# Nanobody design review: putative phosphoglycerate mutase from Bacillaceae

Target sequence: MLKLYVIRHAETEWNVQQRMQGWKDSPLTETGKKHATLLHDRLRTVPFTAVYCSPSDRTKETAQIVLGQRHVPIYFDERLREIHLGDWEGKTIAEIAQVDEQNHHHFYHSPDAYKPIIGETFLDVQRRAVAAIQHIAKNHLEGHILIVTHGMVIRTLLVYWKQQTLAQLWKNSRVYGTSVTIVSFEEGKWNIECESDISHLESELTHL

Starting nanobody, numbered sequentially like the target: EVQLVESGGGLVQAGGSLRLSCVASGIGANLNLAAWYRQPPGNERDWVATIYGEKILYADSVKGRFTVSRDNAKNTLYLQMNSLEPEDTATYYCWDINNDIWGQGTLVTVSS

Computed backbone of the complex, before any changes:
């Protein structure tokens, strides 16, 4: 049986500022590093045999903290990058709403209609994300695989695993920084064992 | 963490009016970019209206009947619903888009 442990990178400075990142990057916050350390503690006993990581700095740093002193092969996979947001990158969500009203509306309220001039659709992200997990399932018959990626990637995978349409993208659980989604693959079938879980953050939830 | 609590739902006769409230609380709570959604019984959640800055957009099915307003001092978003029809029966949710937080909803039932 193959198990994928899919995590979103830890909180970044642009997450706190409500700025969209896409293919751009910002440093992890001190809170983000703390949360990644709590996730390290939670996953310490999981016998990871491989790591697949988005090549972004924020996912690399998250992976380093979560793995700690472990020596596990890390494969960087471009298909695990966040949605490319083009000209939105570096802008706040509120700024985007004022200058790109129609695409902003579609992004949140009609994801299946979101069609940027520069950047990716949600379908583009889903296709490459699904290709990445299928590649992992083909190359790993069993074991525990850590995947370090981004919010929209995880949302498009949840839509795929639940056999939903992209119109339902925003209706699944909130994908917090360091949240864990655990899926198993057995006899050609995906099963969600745990969705967007933040139980390692329980002592912190009273302060969030 | 930001939390949202909807209230003001209930039973109302067709042609009547109802005002829903969504109160946001917690550090960083504001409703500068927020939306109302509704989920009719047995159906998917549908978009109703969005407020961003001073601009408000409405779904065609509610234009002219529903009005969104915001009280920044109280961190509260309102949905004034007039000329209610049985088809407006649903659980109404607010969504703080900036914080990606949904409320738990308030049920509105419109009887004929």
């Amino acid at each position: 049986m193959l198990k994928l442990y899919v995590i979103r990178h830890a909180e970044t400075e642009w997450n706190v500022q409500q700025r969209m990142q896409g293919w751009k990057d910002s440093p992890l916050t001190e809170t983000g590093k703390k949360h990644a350390t709590l996730l390290h503690d939670r996953l310490r006993t999981v016998p990871f045999t491989a790591v697949y990581c988005s090549p972004s700095d924020r996912t690399k740093e998250t992976a380093q903290i979560v793995l700690g002193q472990r020596h596990v092969p890390i494969y960087f996979d471009e298909r695990l990058r966040e949605i490319h947001l083009g000209d939105w990158e570096g802008k706040t969500i509120a700024e985007i709403a004022q200058v790109d009203e129609q695409n902003h509306h579609h992004f949140y309220h009609s994801p299946d209609a979101y069609k940027p001039i520069i950047g990716e659709t949600f379908l583009d992200v889903q296709r490459r994300a699904v290709a990445a997990i299928q590649h992992i399932a083909k190359n790993h018959l069993e074991g525990h695989i850590l995947i370090v990626t981004h919010g929209m990637v995880i949302r498009t995978l949840l839509v795929y695993w639940k056999q939903q349409t992209l119109a339902q993208l925003w209706k699944n659980s909130r994908v917090y920084g360091t949240s864990v989604t655990i899926v198993s693959f057995e006899e050609g079938k995906w099963n969600i064992e745990c969705e967007s879980d933040i139980s390692h953050l329980e002592s912190e939830l009273t302060h969030l | 963490e930001v939390q949202l609590v909807e209230s003001g739902g209930g039973l109302v006769q067709a042609g009547g009016s109802l005002r829903l409230s969504c109160v946001a609380s917690g550090i960083g709570a504001n409703l500068n970019l927020a939306a109302w959604y509704r989920q009719p019984p047995g159906n998917e959640r549908d978009w109703v209206a969005t407020i961003y800055g001073e601009k408000i957009l409405y779904a065609d099915s509610v234009k002219g009947r529903f009005t969104v307003s915001r009280d920044n001092a109280k961190n509260t978003l309102y949905l004034q619903m007039n000329s209610l029809e049985p088809e407006d029966t649903a659980t109404y949710y607010c969504w703080d888009i900036n914080n990606d937080i949904w409320g738990q909803g308030t049920l509105v039932t419109v009887s004929s």

All structures and binding effects described here were computed, not measured.

## CDR2 and its neighboring loops

The first candidate made two binder substitutions, K to R at position 55 and L to Y at position 57. Against the starting design, the first incumbent, the predicted binding outcome was a large loss. In CDR2, K55 had formed a salt bridge with target E101, and L57 had rested against the same glutamate. The candidate could not be placed reliably, leaving the cause unclear.

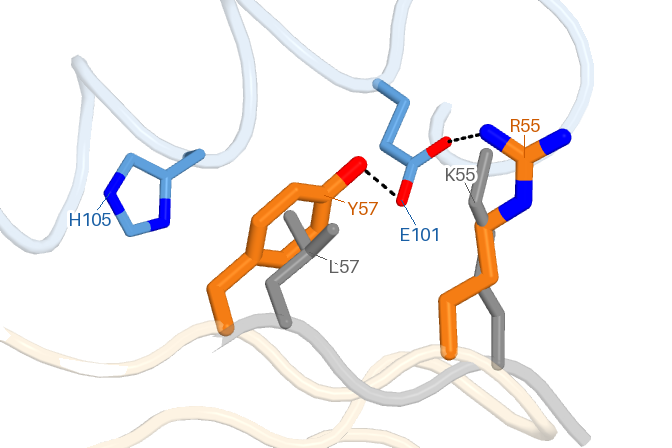
Binder substitutions K to R at position 55 and L to Y at position 57 near target E101 and H105, with old side chains gray, new ones orange and target residues blue. The close-ups each come from a single predicted structure, whose polar contacts are dashed; the description keeps to bonds found in a majority of the models.

Changing L to H at position 33, Y to N at position 52 and N to L at position 99 hurt predicted binding badly. Binder L33, in CDR1, had touched target I93 and H104. Binder Y52 had covered target A97 and hydrogen-bonded to E101, while N99, in CDR3, had bonded through its backbone to target R174. No dependable pose emerged to separate the effects.

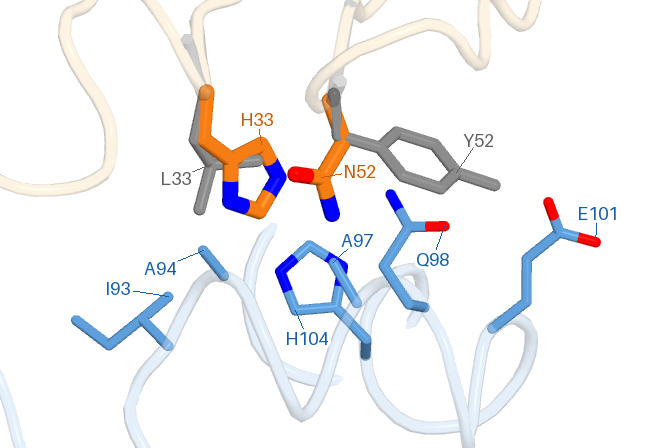
L to H at position 33 and Y to N at position 52, overlaid on the earlier pose near target I93, A97, E101 and H104.

Grafting L to P at position 33, L to M at position 57 and D to E at position 100 onto the incumbent greatly improved its modelled grip. Binder P33 kept target I93 but left H104, and M57 reached target H105 as well as E101. In CDR3, E100 preserved the salt bridge to target R155 and the contacts with W170 and R174. Binder N98 also gained target I93. All three substitutions were carried forward, with the credit undivided.

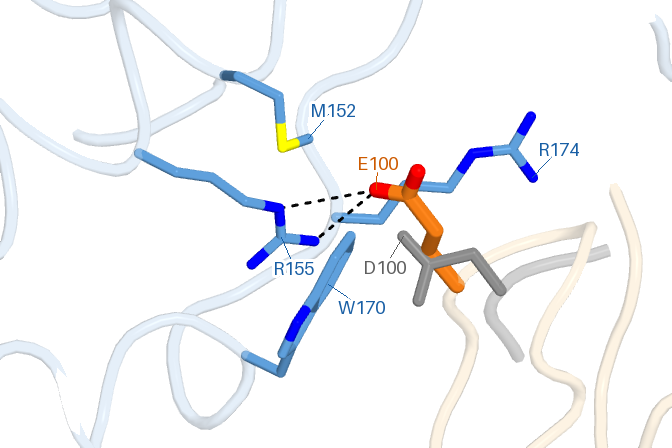
D to E at position 100 beside target R155, W170 and R174.

## CDR3, with sites in CDR1 and CDR2

In a word, E to S at position 100 was predicted to be worse, and by a wide margin. Serine still touched target R174, but offered R155 only a hydrogen bond and no longer reached W170. A new backbone bond between binder E1 and target L205 did not compensate. The site probably needs a negative charge and some reach.

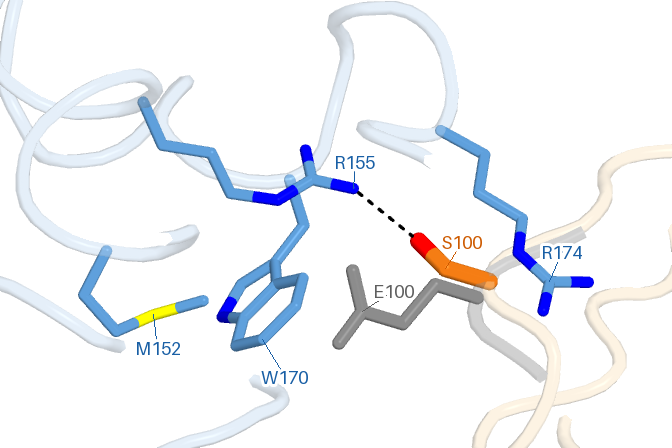
E to S at position 100 beside target R155, W170 and R174.

For I to T at position 27, K to D at position 55 and N to K at position 98, the computed outcome was a heavy loss. Binder I27 had lacked a steady partner, whereas N98 had lain against target Q18 and I93. Aspartate at 55 may have been repelled by target E101, but the pose was too uncertain to tell.

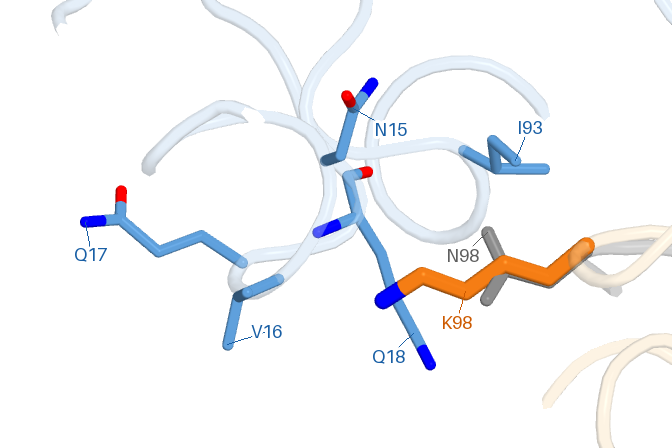
N to K at position 98, overlaid on the earlier pose near target Q18 and I93.

The Y to N change at position 52, this time alone, hurt predicted binding. Tyrosine had lain against target A97 and hydrogen-bonded to E101, while asparagine merely brushed A97 and H104. It was presumably too short to replace either the ring or its hydroxyl.

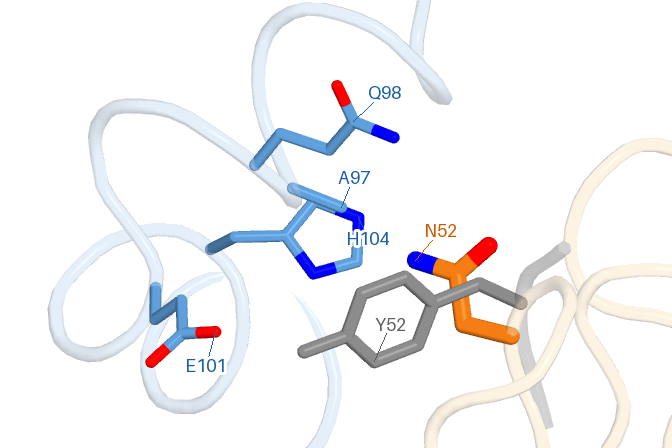
Y to N at position 52 near target A97, E101 and H104.

Introducing I to V at position 27, E to K at position 100 and I to L at position 101 sharply loosened the modelled grip. Binder I101 had touched target R174, and E100 had paired with target R155. Lysine facing that arginine was a plausible liability, though no trustworthy pose supported the inference.

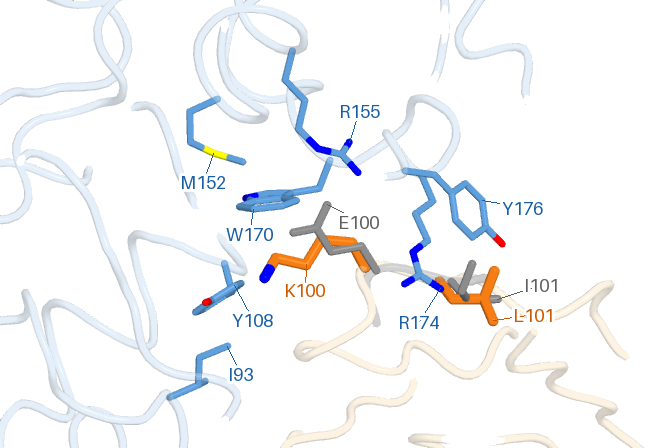
E to K at position 100 and I to L at position 101 near target R155, W170 and R174.

The one-word prediction for N to T at position 99 was better, and this candidate became the incumbent. Both residues bonded to target R174 through their backbone. Binder N98 actually lost target I93, and E100 lost R174, so the contacts did not explain the gain.

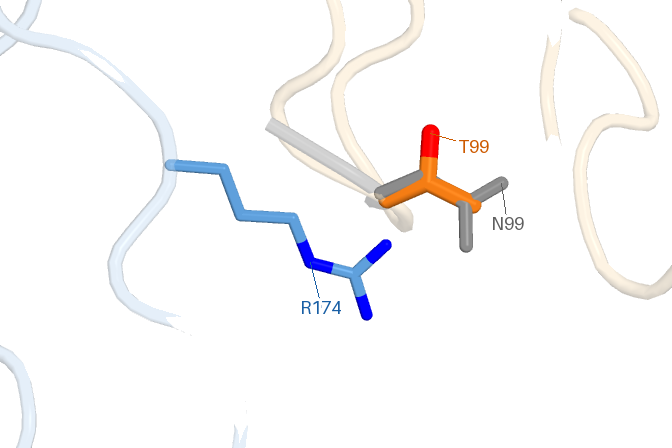
N to T at position 99 beside target R174.

Relative to that incumbent, M to F at position 57, N to W at position 98 and E to S at position 100 gave a large predicted loss. Binder M57 had touched target H105, and N98 had hydrogen-bonded to target Q18. No reliable pose was found. Serine at 100 had already been costly alone, so the aromatics could not be judged separately.

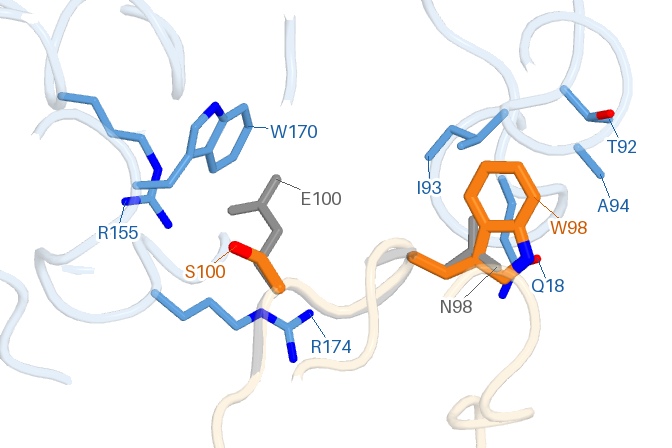
N to W at position 98 and E to S at position 100, overlaid on the earlier pose near target Q18, I93, R155 and W170.

## Around target V16, Q18 and I93

Changing I to Y at position 27, K to H at position 55 and N to P at position 98 helped predicted binding. Binder I27 had only grazed target L208, whereas Y27 settled against V16. Binder P98 gave up the hydrogen bond to target Q18 but nestled against Q18 and I93, perhaps also stiffening CDR3. Elsewhere, binder P33 gained target A94 and H104, and binder R45 made a backbone bond to target K171. H55 had no steady partner, so the salt bridge to target E101 was dispensable in this combination. All three were kept.

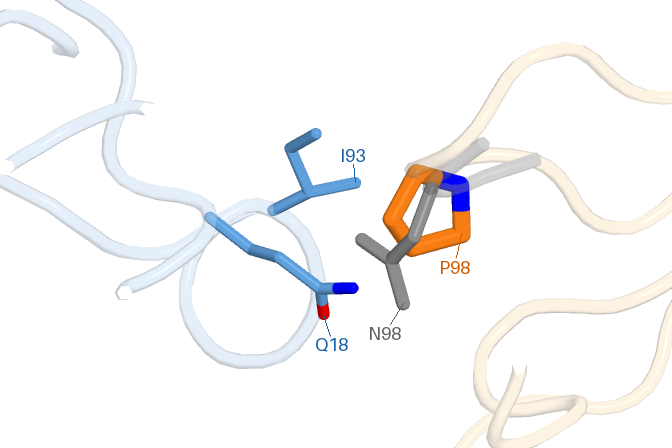
N to P at position 98 beside target Q18 and I93.

Adding G to N at position 28 and H to K at position 55 improved the modelled grip. Glycine had offered only a backbone bond to target Q18. Asparagine kept it, leaned against Q18 and hydrogen-bonded to the backbone of target V16. Binder K55 restored the salt bridge to target E101, and Y52 traded its packing against target Q98 for a backbone bond. Binder Y27 eased away from target V16, and the R45 bond disappeared. Both substitutions joined the incumbent, and either could have driven the gain.

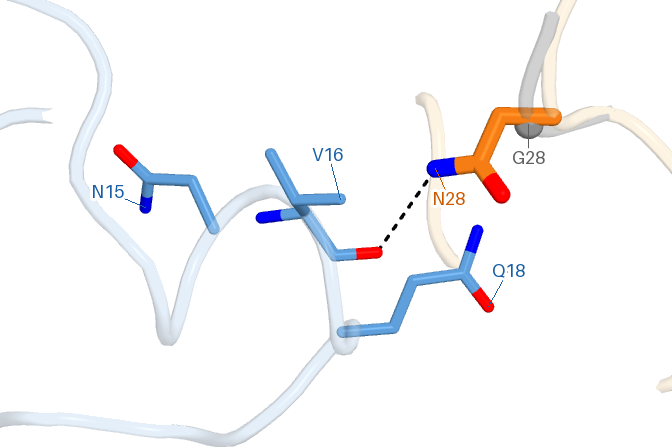
G to N at position 28 beside target V16 and Q18.

Summed up briefly, P to F at position 98 was predicted to be far worse. Phenylalanine touched target Q18 but lost I93, and binder N28 lost its hydrogen bonds to target V16 and Q18. Binder Y52 shifted toward target H104, losing its bond to Q98. The bulky ring may have displaced neighboring loops, consistent with the earlier candidates carrying lysine or tryptophan here.

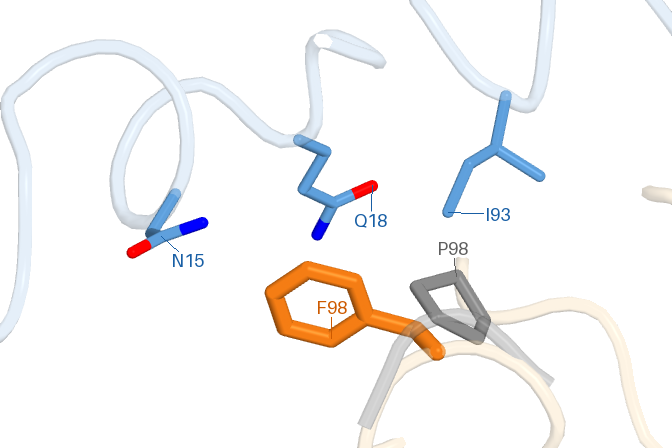
P to F at position 98 near target N15, Q18 and I93.

## Around target H104, Y108 and H109

With Y to L at position 27, I to N at position 97 and T to N at position 99, the computed binding outcome was a large loss. Binder L27 skimmed target T206 and H207 instead of V16. Binder N97 stayed against target Y108 and added a hydrogen bond to H104, while N99 kept the backbone bond to target R174. Binder N30 gained a bond to target Q18, but N28 lost its bonds to V16 and Q18. That loss, a polar residue against the Y108 ring and the reversal at 99 may all have contributed.

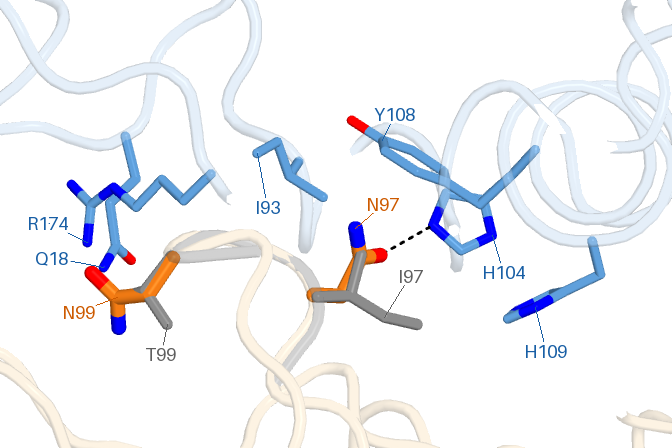
I to N at position 97 and T to N at position 99 near target H104, Y108 and R174.

Changing P to K at position 33, G to N at position 53 and I to M at position 101 severely hurt predicted binding. Binder P33 had rested on target I93, G53 had grazed Q98, and I101 had touched R174. Lysine may have suited the nonpolar I93 poorly, but no credible pose was available to show it.

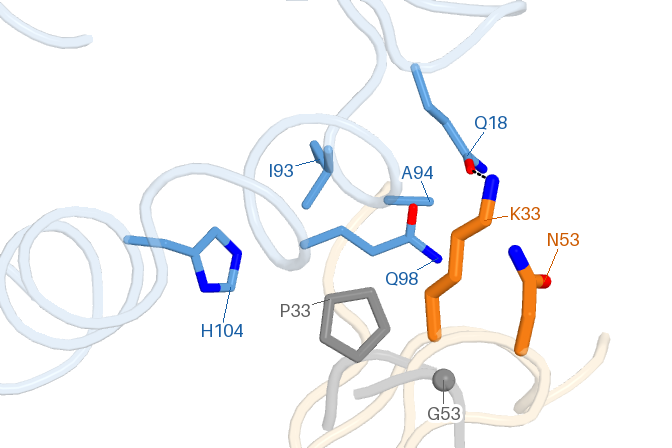
P to K at position 33 and G to N at position 53 near target I93, Q98 and H104.

Grafting Y to F at position 27, T to W at position 50 and P to Y at position 98 onto the incumbent greatly loosened its modelled grip. The pose was unresolved. Tryptophan removed the binder hydroxyl that had hydrogen-bonded to target H109, and tyrosine at 98 resembled the costly phenylalanine, so either was a suspect.

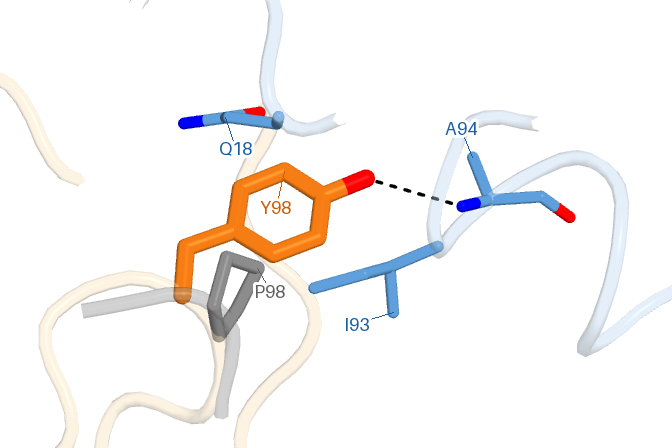
P to Y at position 98 near target Q18, I93 and A94.

The predicted verdict on N to Q at position 28, W to M at position 95 and E to F at position 100 was far worse. Binder N28 had bonded to target V16 and Q18, W95 had spanned target Y108, H109 and W170, and E100 had paired with R155. Losing the broad ring and the charge probably mattered, although the candidate could not be positioned with confidence.

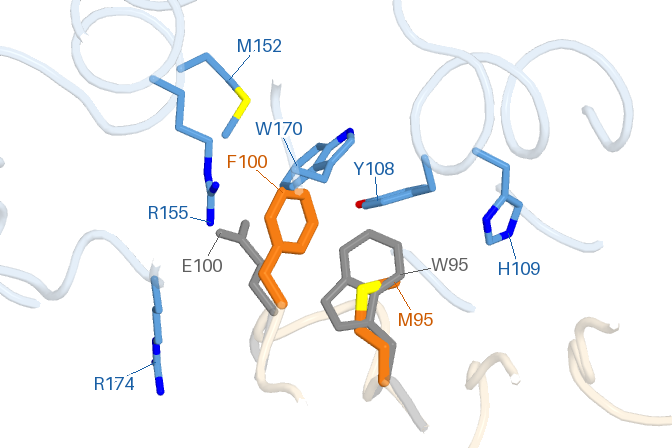
W to M at position 95 and E to F at position 100, overlaid on the earlier pose near target Y108, H109, R155 and W170.

## The whole interface

The best design was the incumbent carrying Y27, N28, P33, M57, P98, T99 and E100, with the original K55 restored. It had a confidently modelled interface and was predicted to bind far better than the start.

Its sequence: EVQLVESGGGLVQAGGSLRLSCVASGYNANLNPAAWYRQPPGNERDWVATIYGEKIMYADSVKGRFTVSRDNAKNTLYLQMNSLEPEDTATYYCWDIPTEIWGQGTLVTVSS

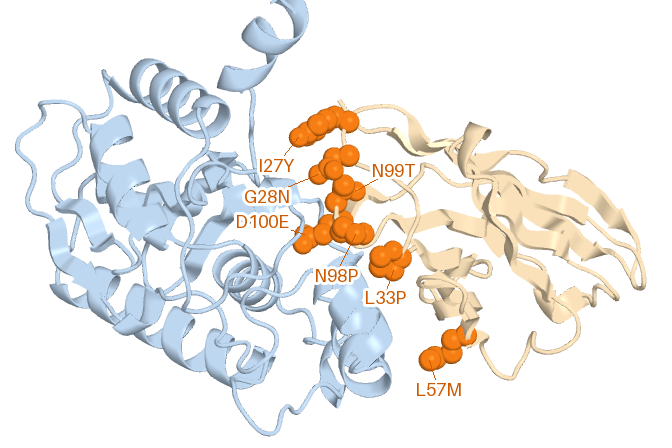
The final complex, with the target pale blue, the binder pale orange and side chains that differ from the start as orange spheres.

The predictions favored an acidic residue at binder position 100, facing target R155 and W170, tyrosine at 52 against target A97 and E101, and compact proline at 98 between target Q18 and I93. Single substitutions supported these choices, and also threonine over asparagine at 99, beside target R174.

Evidence from combinations favored binder N28 for polar bonds near target V16 and Q18, P33 against I93, flexible M57 against H105 and, less firmly, K55 opposite E101. Around target Y108, H109 and W170, the model relied on binder aromatics Y37, W47 and W95, nonpolar I97 and the T50 hydroxyl, none of them tested alone.

The predictions argued against removing or reversing the charge at binder position 100, shortening the side chain at 52 and putting bulk at 98. They also cautioned against trading away the hydrogen bonds of binder N28, since both candidates modelled without them after their introduction fared far worse despite making new contacts.